# Substitutions in an antibody Fv against a putative Bacteroidota response regulator

The target was a putative two-component system response regulator from Bacteroidota.

Target sequence: MKNKYKIFGIDDEPSVLLIIQHYFKSKFDVKVFNKPADALANMQDGDLPDIIICDLNMPEISGAEFVGLVRSSGFFSSIPLIVLSATDSSEKKIDILNLGADDFMVKPFNPKELEARINSILRRTGKFAIESINE

Starting Fv, each chain numbered sequentially: VH: QVQLVQSGAEVKKPGASVKVSCKASGYTFTDYGINWMRQAPGQGLEWMGWIVPRHGEATYADKFQGRVTFTLDTSISTAYMELSRLRSDDTAVYYCARLGFSEGKKSYWGQGTLVTVSS VL: DVVMTQSPLSLPVTLGQPASISCRSSQSLENLLGLTFFHWYLQKPGQSPQLLIYLASKRASGVPDRFSGSGSGTDFTLKISRVEAEDVGVYYCMQAQHIPQTFGQGTKLEIK

Structure prediction before any mutation:
Amino acid sequence: MKNKYKIFGIDDEPSVLLIIQHYFKSKFDVKVFNKPADALANMQDGDLPDIIICDLNMPEISGAEFVGLVRSSGFFSSIPLIVLSATDSSEKKIDILNLGADDFMVKPFNPKELEARINSILRRTGKFAIESINE
Amino acid sequence: QVQLVQSGAEVKKPGASVKVSCKASGYTFTDYGINWMRQAPGQGLEWMGWIVPRHGEATYADKFQGRVTFTLDTSISTAYMELSRLRSDDTAVYYCARLGFSEGKKSYWGQGTLVTVSS
Amino acid sequence: DVVMTQSPLSLPVTLGQPASISCRSSQSLENLLGLTFFHWYLQKPGQSPQLLIYLASKRASGVPDRFSGSGSGTDFTLKISRVEAEDVGVYYCMQAQHIPQTFGQGTKLEIK
Repeated sequence: MKNKYKIFGIDDEPSVLLIIQHYFKSKFDVKVFNKPADALANMQDGDLPDIIICDLNMPEISGAEFVGLVRSSGFFSSIPLIVLSATDSSEKKIDILNLGADDFMVKPFNPKELEARINSILRRTGKFAIESINE
Repeated sequence: QVQLVQSGAEVKKPGASVKVSCKASGYTFTDYGINWMRQAPGQGLEWMGWIVPRHGEATYADKFQGRVTFTLDTSISTAYMELSRLRSDDTAVYYCARLGFSEGKKSYWGQGTLVTVSS
Repeated sequence: DVVMTQSPLSLPVTLGQPASISCRSSQSLENLLGLTFFHWYLQKPGQSPQLLIYLASKRASGVPDRFSGSGSGTDFTLKISRVEAEDVGVYYCMQAQHIPQTFGQGTKLEIK
């Protein structure tokens, strides 16, 4: 069985993870993590998402540091990343995008807008299925 | 119960190819990567690469790039490793494995497939 | 390739005594998360390898607490506080941070 795309949601805030999980579960395979270390352990096992949604501010490591770690990995460097942030700063946005994030979105966010950004990225990577488009 | 079962031993001549199968059961095949390792007689382990079933993408160690191909048949939860242009120093036991850090925190290895390359 | 160098390569031990195996990587395995993609495997006689310690220090499922791992950066140690007969086999360290993933040469643990 195929064949929903897979999302990893990484945020230390449980309410954000619940929103991501509940909104996207009908169209995507969703796995959520409140610690980025657990997400990396899953990825190391070959449980790879099609896209990562990652909070910028987390206790152990920032989303910026997580982006850098993913992009420096020989295993995961191409996985699309959207960073969520509580602040709307051009300087932060530029820094995150220069580290290799594919997009940046301010919290609180509209899940429909997040979905549109996810789909836009998946179309560019050539992973978006024609059947998904027509539905 | 997670299980990886490999095809039987093979005897090959230099220059030939070999294809080893690895049938997985007891888990969702597309949720975990399959690693391939080998172990020459009396020697240590060598990682050959891995394949991610969800994406179908493989990563190969540079030493094997151009000679090894990993493929999948997800309909029967089976991974394959094909090694071409065999040399006598390719004689080894070949393993498939889930290396096992996230769920269950346990590795699962196939039983190994002895490939002997001799004239 | 990252070279993983184990010491000793042969380790005869008296039952009930402690054992220690060291492993050095040719490159740092540090990352920003404090995760160290460094692992120990045990291959018992006639068996496939099995995970013993993951992420430098965490015991795999079913591994007794007499096994412990430590280290960071380039230097790692596996300790067995009290060797039992079932601990016989070849111990391999492994790094998974860099491609290709690489194993140490192995340390053969035997009972004297």

Nothing was measured experimentally; all structures and effects on binding were computational predictions.

## H:Gly33→Asn and H:Arg54→Pro

In CDR-H1, H:Gly33 formed a backbone-to-backbone hydrogen bond with Asp45 (H: and L: mark the heavy and light chains; target residues are unprefixed). In CDR-H2, H:Arg54 salt-bridged Asp29 and contacted Lys4 and Lys6. Computed binding went down sharply, leaving the starting Fv as the incumbent. No reliable pose emerged; crowding at Asp45 or losing the salt bridge could have been responsible.

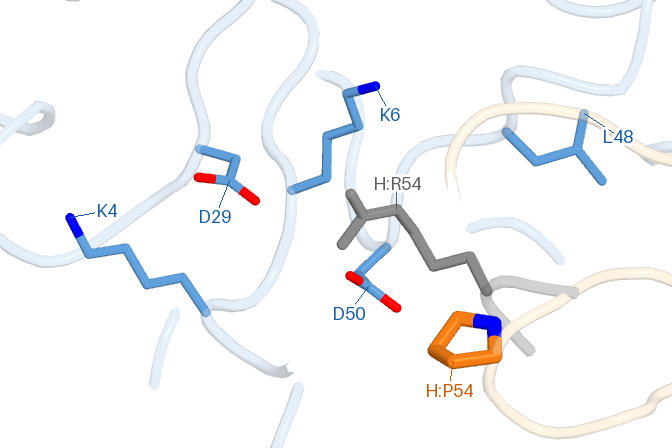
H:Arg54→Pro overlaid on the earlier pose near Lys4, Lys6 and Asp29, with the old side chain gray, the new orange and target residues blue. Here and below, any dashes link polar atoms that lie close in one sampled model; the text goes by what most predictions agree on, which may be fewer bonds.

## H:Gly33→His and H:Phe101→Arg

The same glycine was replaced alongside H:Phe101 of CDR-H3, which lay against Gln44 and Asp45. This design greatly underperformed in silico and could not be placed confidently. A histidine ring may not fit where two backbones meet.

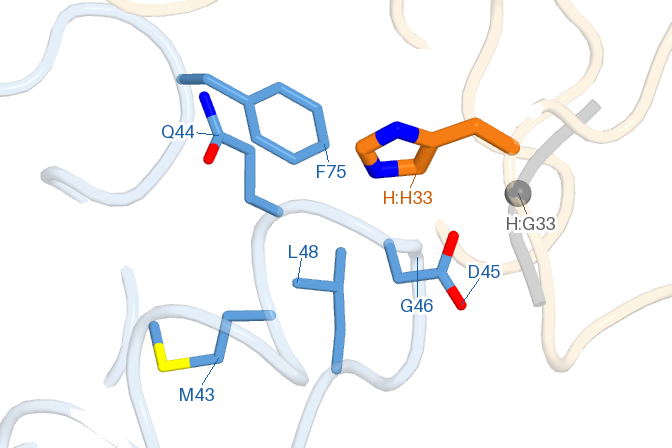
H:Gly33→His near Gln44, Asp45 and Gly46.

## H:Ser102→Ile and L:Ile99→Val

H:Ser102 (CDR-H3) touched Asn42 and hydrogen-bonded Asp45 through both backbone and hydroxyl; L:Ile99 (CDR-L3) covered Gly74 and Phe75. Computed binding was essentially unchanged, and the incumbent stayed. Valine preserved both contacts. The new isoleucine kept the backbone bond and reached Ala41, perhaps offsetting the lost bonds from the hydroxyl and H:Gly100 to Asp45.

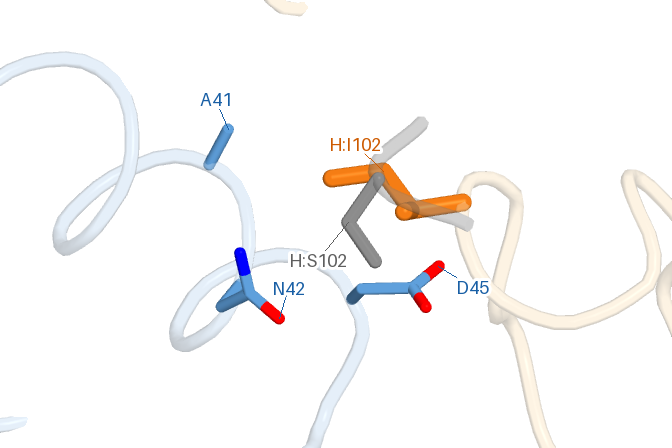
H:Ser102→Ile beside Ala41, Asn42 and Asp45.

## H:Gly33→Lys and L:Phe37→Gln

L:Phe37 (CDR-L1) rested on Leu40 and Gln44. Replacing it together with the glycine at Asp45 was computed to be highly unfavorable. The pose was uncertain, but added bulk and lost aromatic packing were both plausible causes.

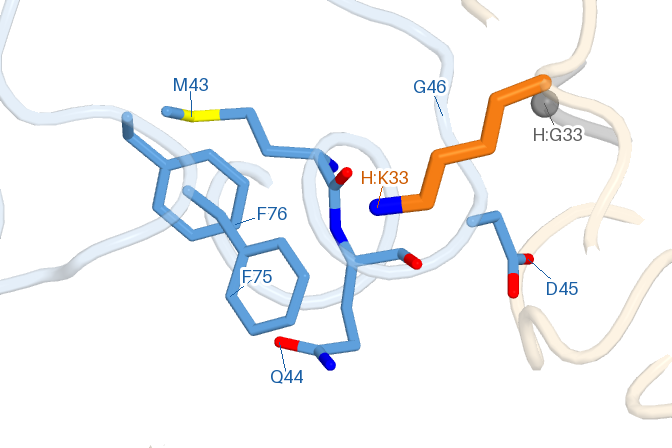
H:Gly33→Lys overlaid on the earlier pose near Gln44, Asp45 and Gly46.

## H:Trp50→Tyr, H:Ser102→Gly and L:Leu33→Ile

H:Trp50 (CDR-H2) spanned Gln44, Gly46 and Phe75, H:Ser102 bonded Asp45, and L:Leu33 (CDR-L1) nestled among Pro36, Leu40, Ile61 and Leu69. Computed binding went down steeply. Without a dependable pose, the smaller ring, missing hydroxyl and altered branching could not be disentangled.

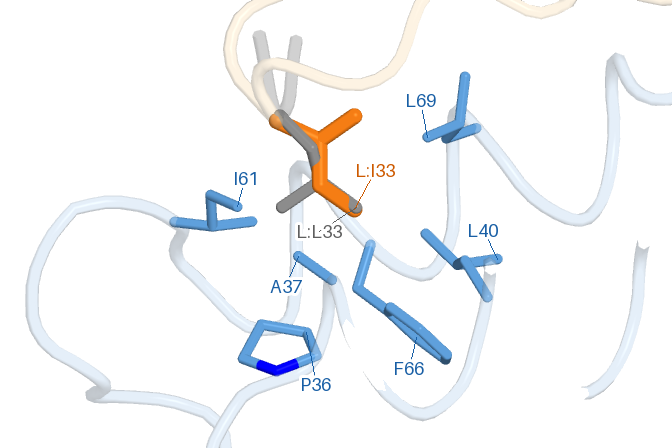
L:Leu33→Ile among Pro36, Leu40, Ile61 and Leu69.

## H:Gly33→Asn and L:Asn31→Val

Asparagine again replaced the glycine facing Asp45, while valine replaced L:Asn31 (CDR-L1), which touched Leu69. The design underperformed heavily in silico, with no credible pose. Since H:Arg54 was intact this time, suspicion fell further on losing the glycine.

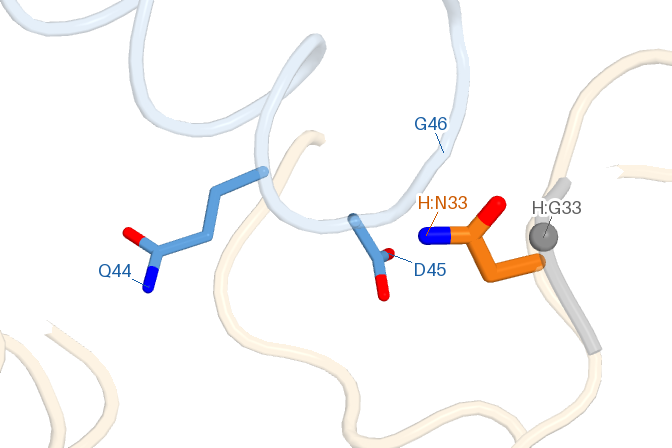
H:Gly33→Asn beside Gln44, Asp45 and Gly46.

## H:Leu99→Arg and H:Ser102→Leu

Within CDR-H3, H:Leu99 grazed Asp45 and H:Ser102 bonded it twice. The pair was computed to be unfavorable, and its placement was unresolved. Because isoleucine had been tolerated at H:102, the long, charged arginine seemed the likelier cause.

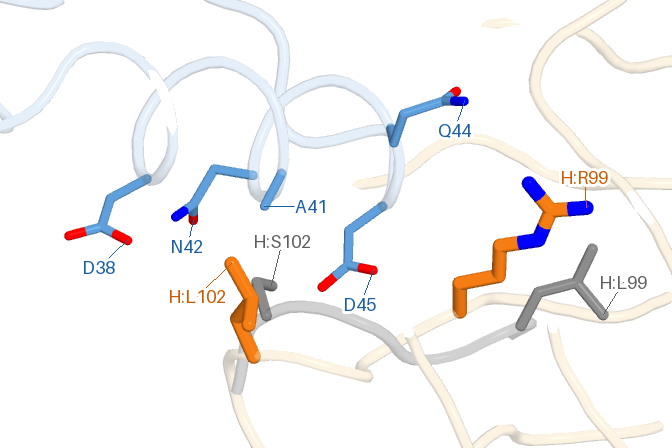
H:Leu99→Arg and H:Ser102→Leu near Asn42, Gln44 and Asp45.

## H:Tyr32→Phe, H:Ser102→Gly and H:Glu103→Arg

H:Tyr32 (CDR-H1) brushed Asp45 and Gly46, H:Ser102 bonded Asp45, and H:Glu103 (CDR-H3) had no stable partner. The design matched the incumbent in silico and was not retained. Phenylalanine met Asp45, while arginine salt-bridged Asp45 and Asp47 and bonded Asn42. Repulsion from Lys31 and lost Asp45 contacts elsewhere in CDR-H3 may have cancelled these gains.

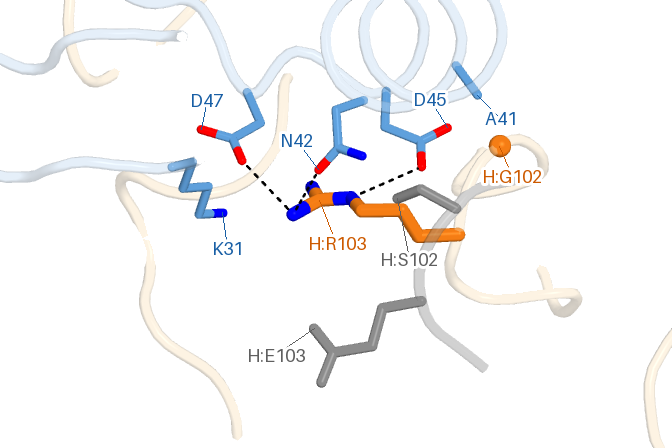
H:Glu103→Arg and H:Ser102→Gly near Lys31, Asn42, Asp45 and Asp47.

## L:Gln97→Glu and L:Gln101→Arg

In CDR-L3, L:Gln97 skimmed Phe75 and L:Gln101 lay against it. Computed binding went up, and this design became the incumbent. Arginine retained Phe75 and hydrogen-bonded both the backbone and side chain of Gln44, while L:Phe37 gained Ala41. Glutamate remained peripheral, so arginine's reach and multiple hydrogen-bond donors offered the likelier explanation, although neither substitution was tested alone.

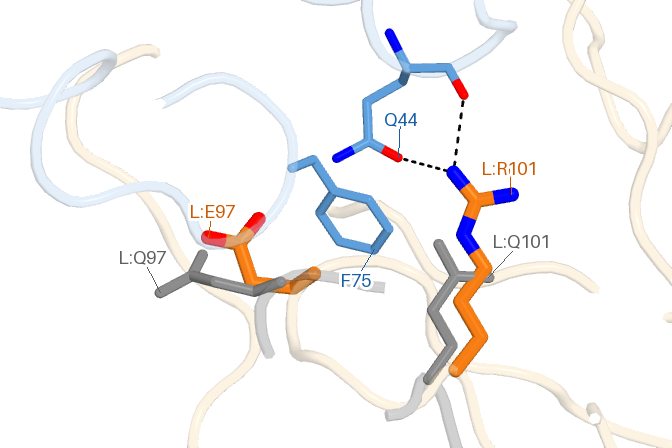
L:Gln101→Arg and L:Gln97→Glu with Gln44 and Phe75.

## H:Trp50→Tyr, H:Ser102→Val and L:Leu35→Pro

H:Trp50 covered Gln44, Gly46 and Phe75, H:Ser102 bonded Asp45, and L:Leu35 (CDR-L1) touched Ala37. The combination underperformed the new incumbent in silico. Proline kept Ala37, but tyrosine reached only Phe75 and valine made neither bond to Asp45. Either loss could have mattered.

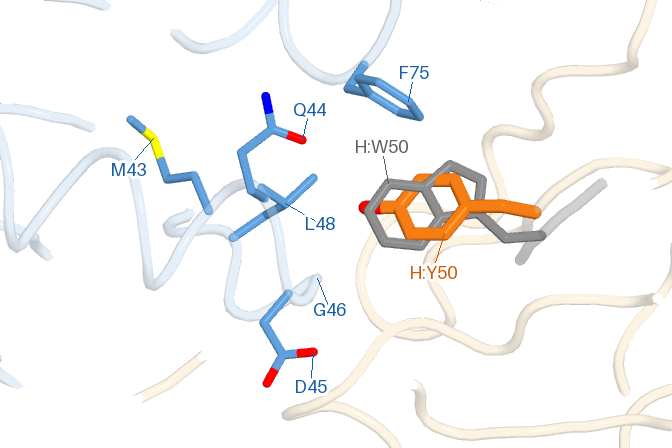
H:Trp50→Tyr near Gln44, Gly46 and Phe75.

## L:Ala96→Ser and L:Ile99→Pro

In CDR-L3, the backbone of L:Ala96 bonded Gln44, and L:Ile99 contacted Gly74 and Phe75. This design outperformed the incumbent in silico and replaced it. Serine bonded Gln44 through its hydroxyl; proline kept both contacts, possibly stiffening the loop. The benefit may also have been indirect, since H:Trp47 regained Phe75, H:Trp50 reached Phe76 and H:His55 bonded Asp50.

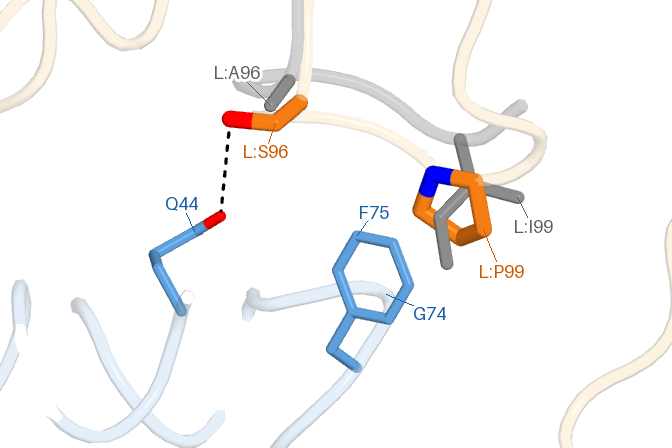
L:Ala96→Ser and L:Ile99→Pro with Gln44, Gly74 and Phe75.

## L:Asn31→Gln and L:Arg101→Pro

L:Asn31 touched Leu69, while L:Arg101 bonded Gln44 twice and lay on Phe75. Their replacement was computed to be strongly unfavorable. Glutamine disengaged, and proline, which cannot donate hydrogen bonds, retained only Phe75. This was consistent with an important role for the Gln44 bonds.

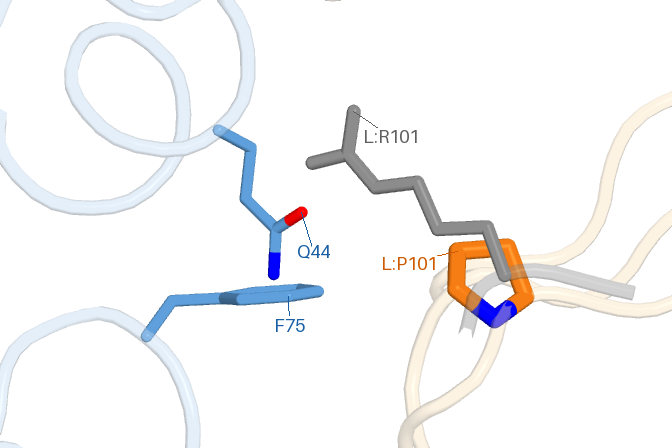
L:Arg101→Pro beside Gln44 and Phe75.

## H:Tyr32→Gln and H:Trp50→Lys

In the incumbent, H:Tyr32 rested on Asp45, and H:Trp50 on Gln44, Gly46, Phe75 and Phe76. Without these rings, computed binding went down markedly. Glutamine only grazed the target and lysine kept just Phe75, suggesting that flexible polar chains could not replace broad aromatic surfaces.

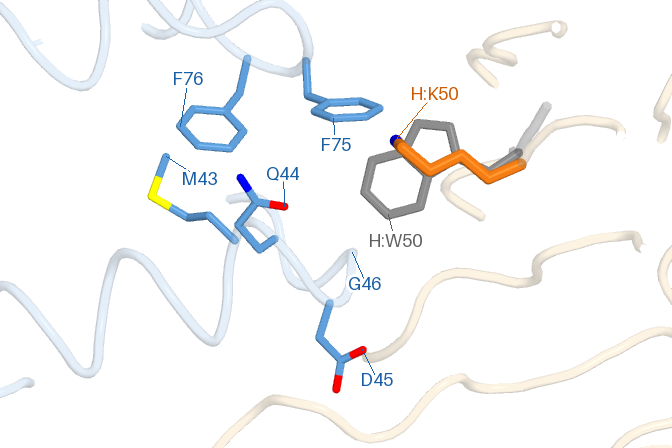
H:Trp50→Lys near Gln44, Gly46, Phe75 and Phe76.

## H:Thr30→Leu and L:Phe38→Leu

Neither H:Thr30 (CDR-H1) nor L:Phe38 (CDR-L1) consistently touched the target. Computed binding held level, so neither substitution was kept. H:Leu30 reached Asn3, a contact perhaps too minor to matter, or offset by a lost salt bridge between H:Glu57 and Lys127.

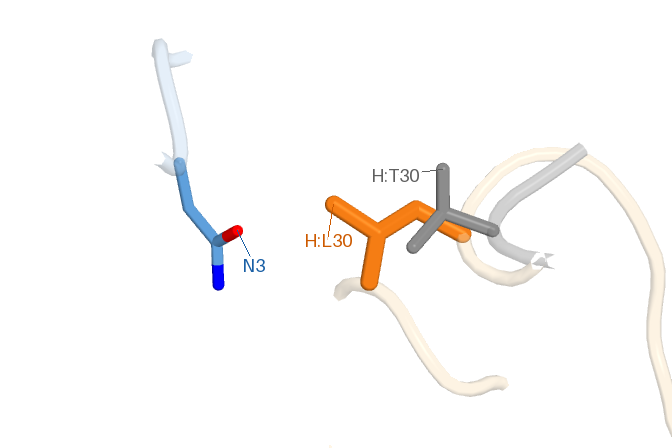
H:Thr30→Leu beside Asn3.

## H:Thr30→Leu, H:Gly56→Asp and H:Ser107→Asp

Like H:Thr30, H:Gly56 (CDR-H2) and H:Ser107 (CDR-H3) lacked lasting target contacts. The three substitutions were computed to be favorable together and were carried forward. Leucine again met Asn3, but neither aspartate engaged the target, and CDR-H3 lost some interactions with Gln44 and Asp45. The contacts did not explain the gain.

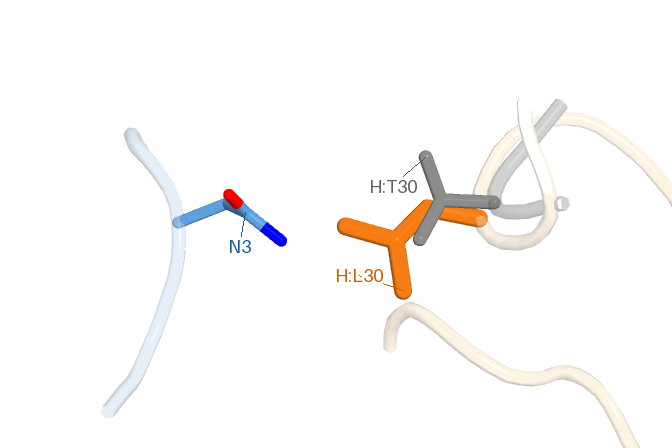
H:Thr30→Leu with Asn3 of the target.

## H:Tyr32→Arg and L:Phe37→His

H:Tyr32 lay against Asp45, and L:Phe37 against Leu40, Ala41 and Gln44. In silico, the design underperformed by a wide margin. Arginine approached Lys31 without salt-bridging Asp45, histidine lost Ala41, and neighboring CDR-L1 leucines lost Phe66 and Leu40 contacts. Charge repulsion and poorer hydrophobic packing may both have contributed.

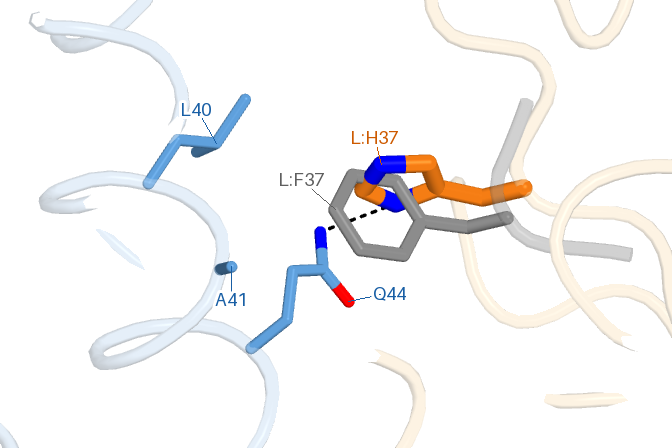
L:Phe37→His near Leu40, Ala41 and Gln44.

## H:Gly33→Lys and L:Ser96→Thr

H:Gly33 still bonded the Asp45 backbone, whereas L:Ser96 now only brushed Gln44 and Phe75. Computed binding went far down. As with every replacement of this glycine, no trustworthy pose emerged, suggesting too little room for a side chain.

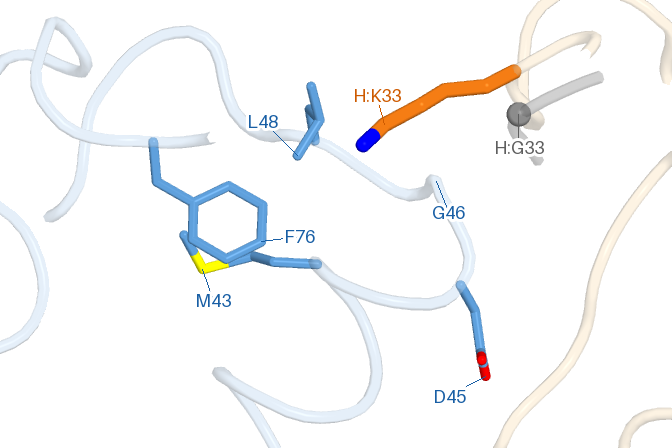
H:Gly33→Lys near Met43, Asp45 and Gly46.

## The final design and what the predictions favored

The best design combined H:Thr30→Leu, H:Gly56→Asp, H:Ser107→Asp, L:Ala96→Ser, L:Gln97→Glu, L:Ile99→Pro and L:Gln101→Arg. It far outperformed the starting Fv in silico, with a confidently predicted interface.

Final sequence: VH: QVQLVQSGAEVKKPGASVKVSCKASGYTFLDYGINWMRQAPGQGLEWMGWIVPRHDEATYADKFQGRVTFTLDTSISTAYMELSRLRSDDTAVYYCARLGFSEGKKDYWGQGTLVTVSS VL: DVVMTQSPLSLPVTLGQPASISCRSSQSLENLLGLTFFHWYLQKPGQSPQLLIYLASKRASGVPDRFSGSGSGTDFTLKISRVEAEDVGVYYCMQSEHPPRTFGQGTKLEIK

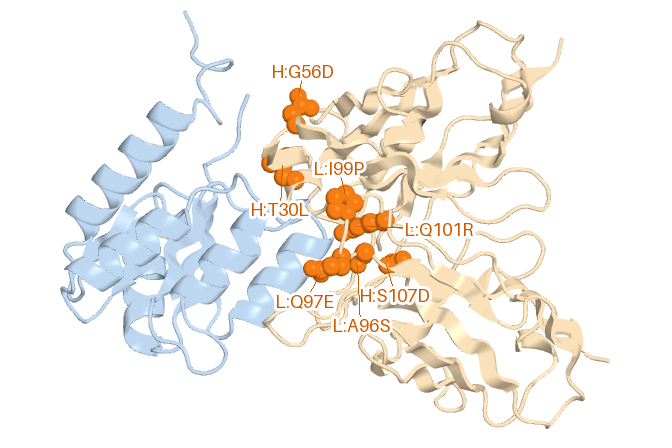
The final complex, with the target pale blue, the binder pale orange and substituted side chains as orange spheres.

The predictions favored close hydrogen bonding to Gln44 and Asp45: glycine at H:33 for backbone approach, and a long donor, arginine, at L:101. Serine at H:102 also bonded Asp45, although designs that kept only its backbone bond were tolerated.

Around this polar center, they favored broad nonpolar surfaces: H:Trp50 and L:Pro99 against Phe75, and L:Leu33 and aromatic L:Phe37 against the helix bearing Leu40. At the edge, H:Asp31 and H:Arg54 supplied charges complementary to Lys6 and Asp29. The aspartates at H:56 and H:107 accompanied a predicted gain without an evident mechanism.

They disfavored designs that added a side chain at H:33, replaced H:Trp50, made L:Phe37 or H:Tyr32 more polar, or removed L:Arg101. Extra salt bridges did not guarantee better computed binding. Because substitutions always came in groups, these preferences remained inferences about the individual positions.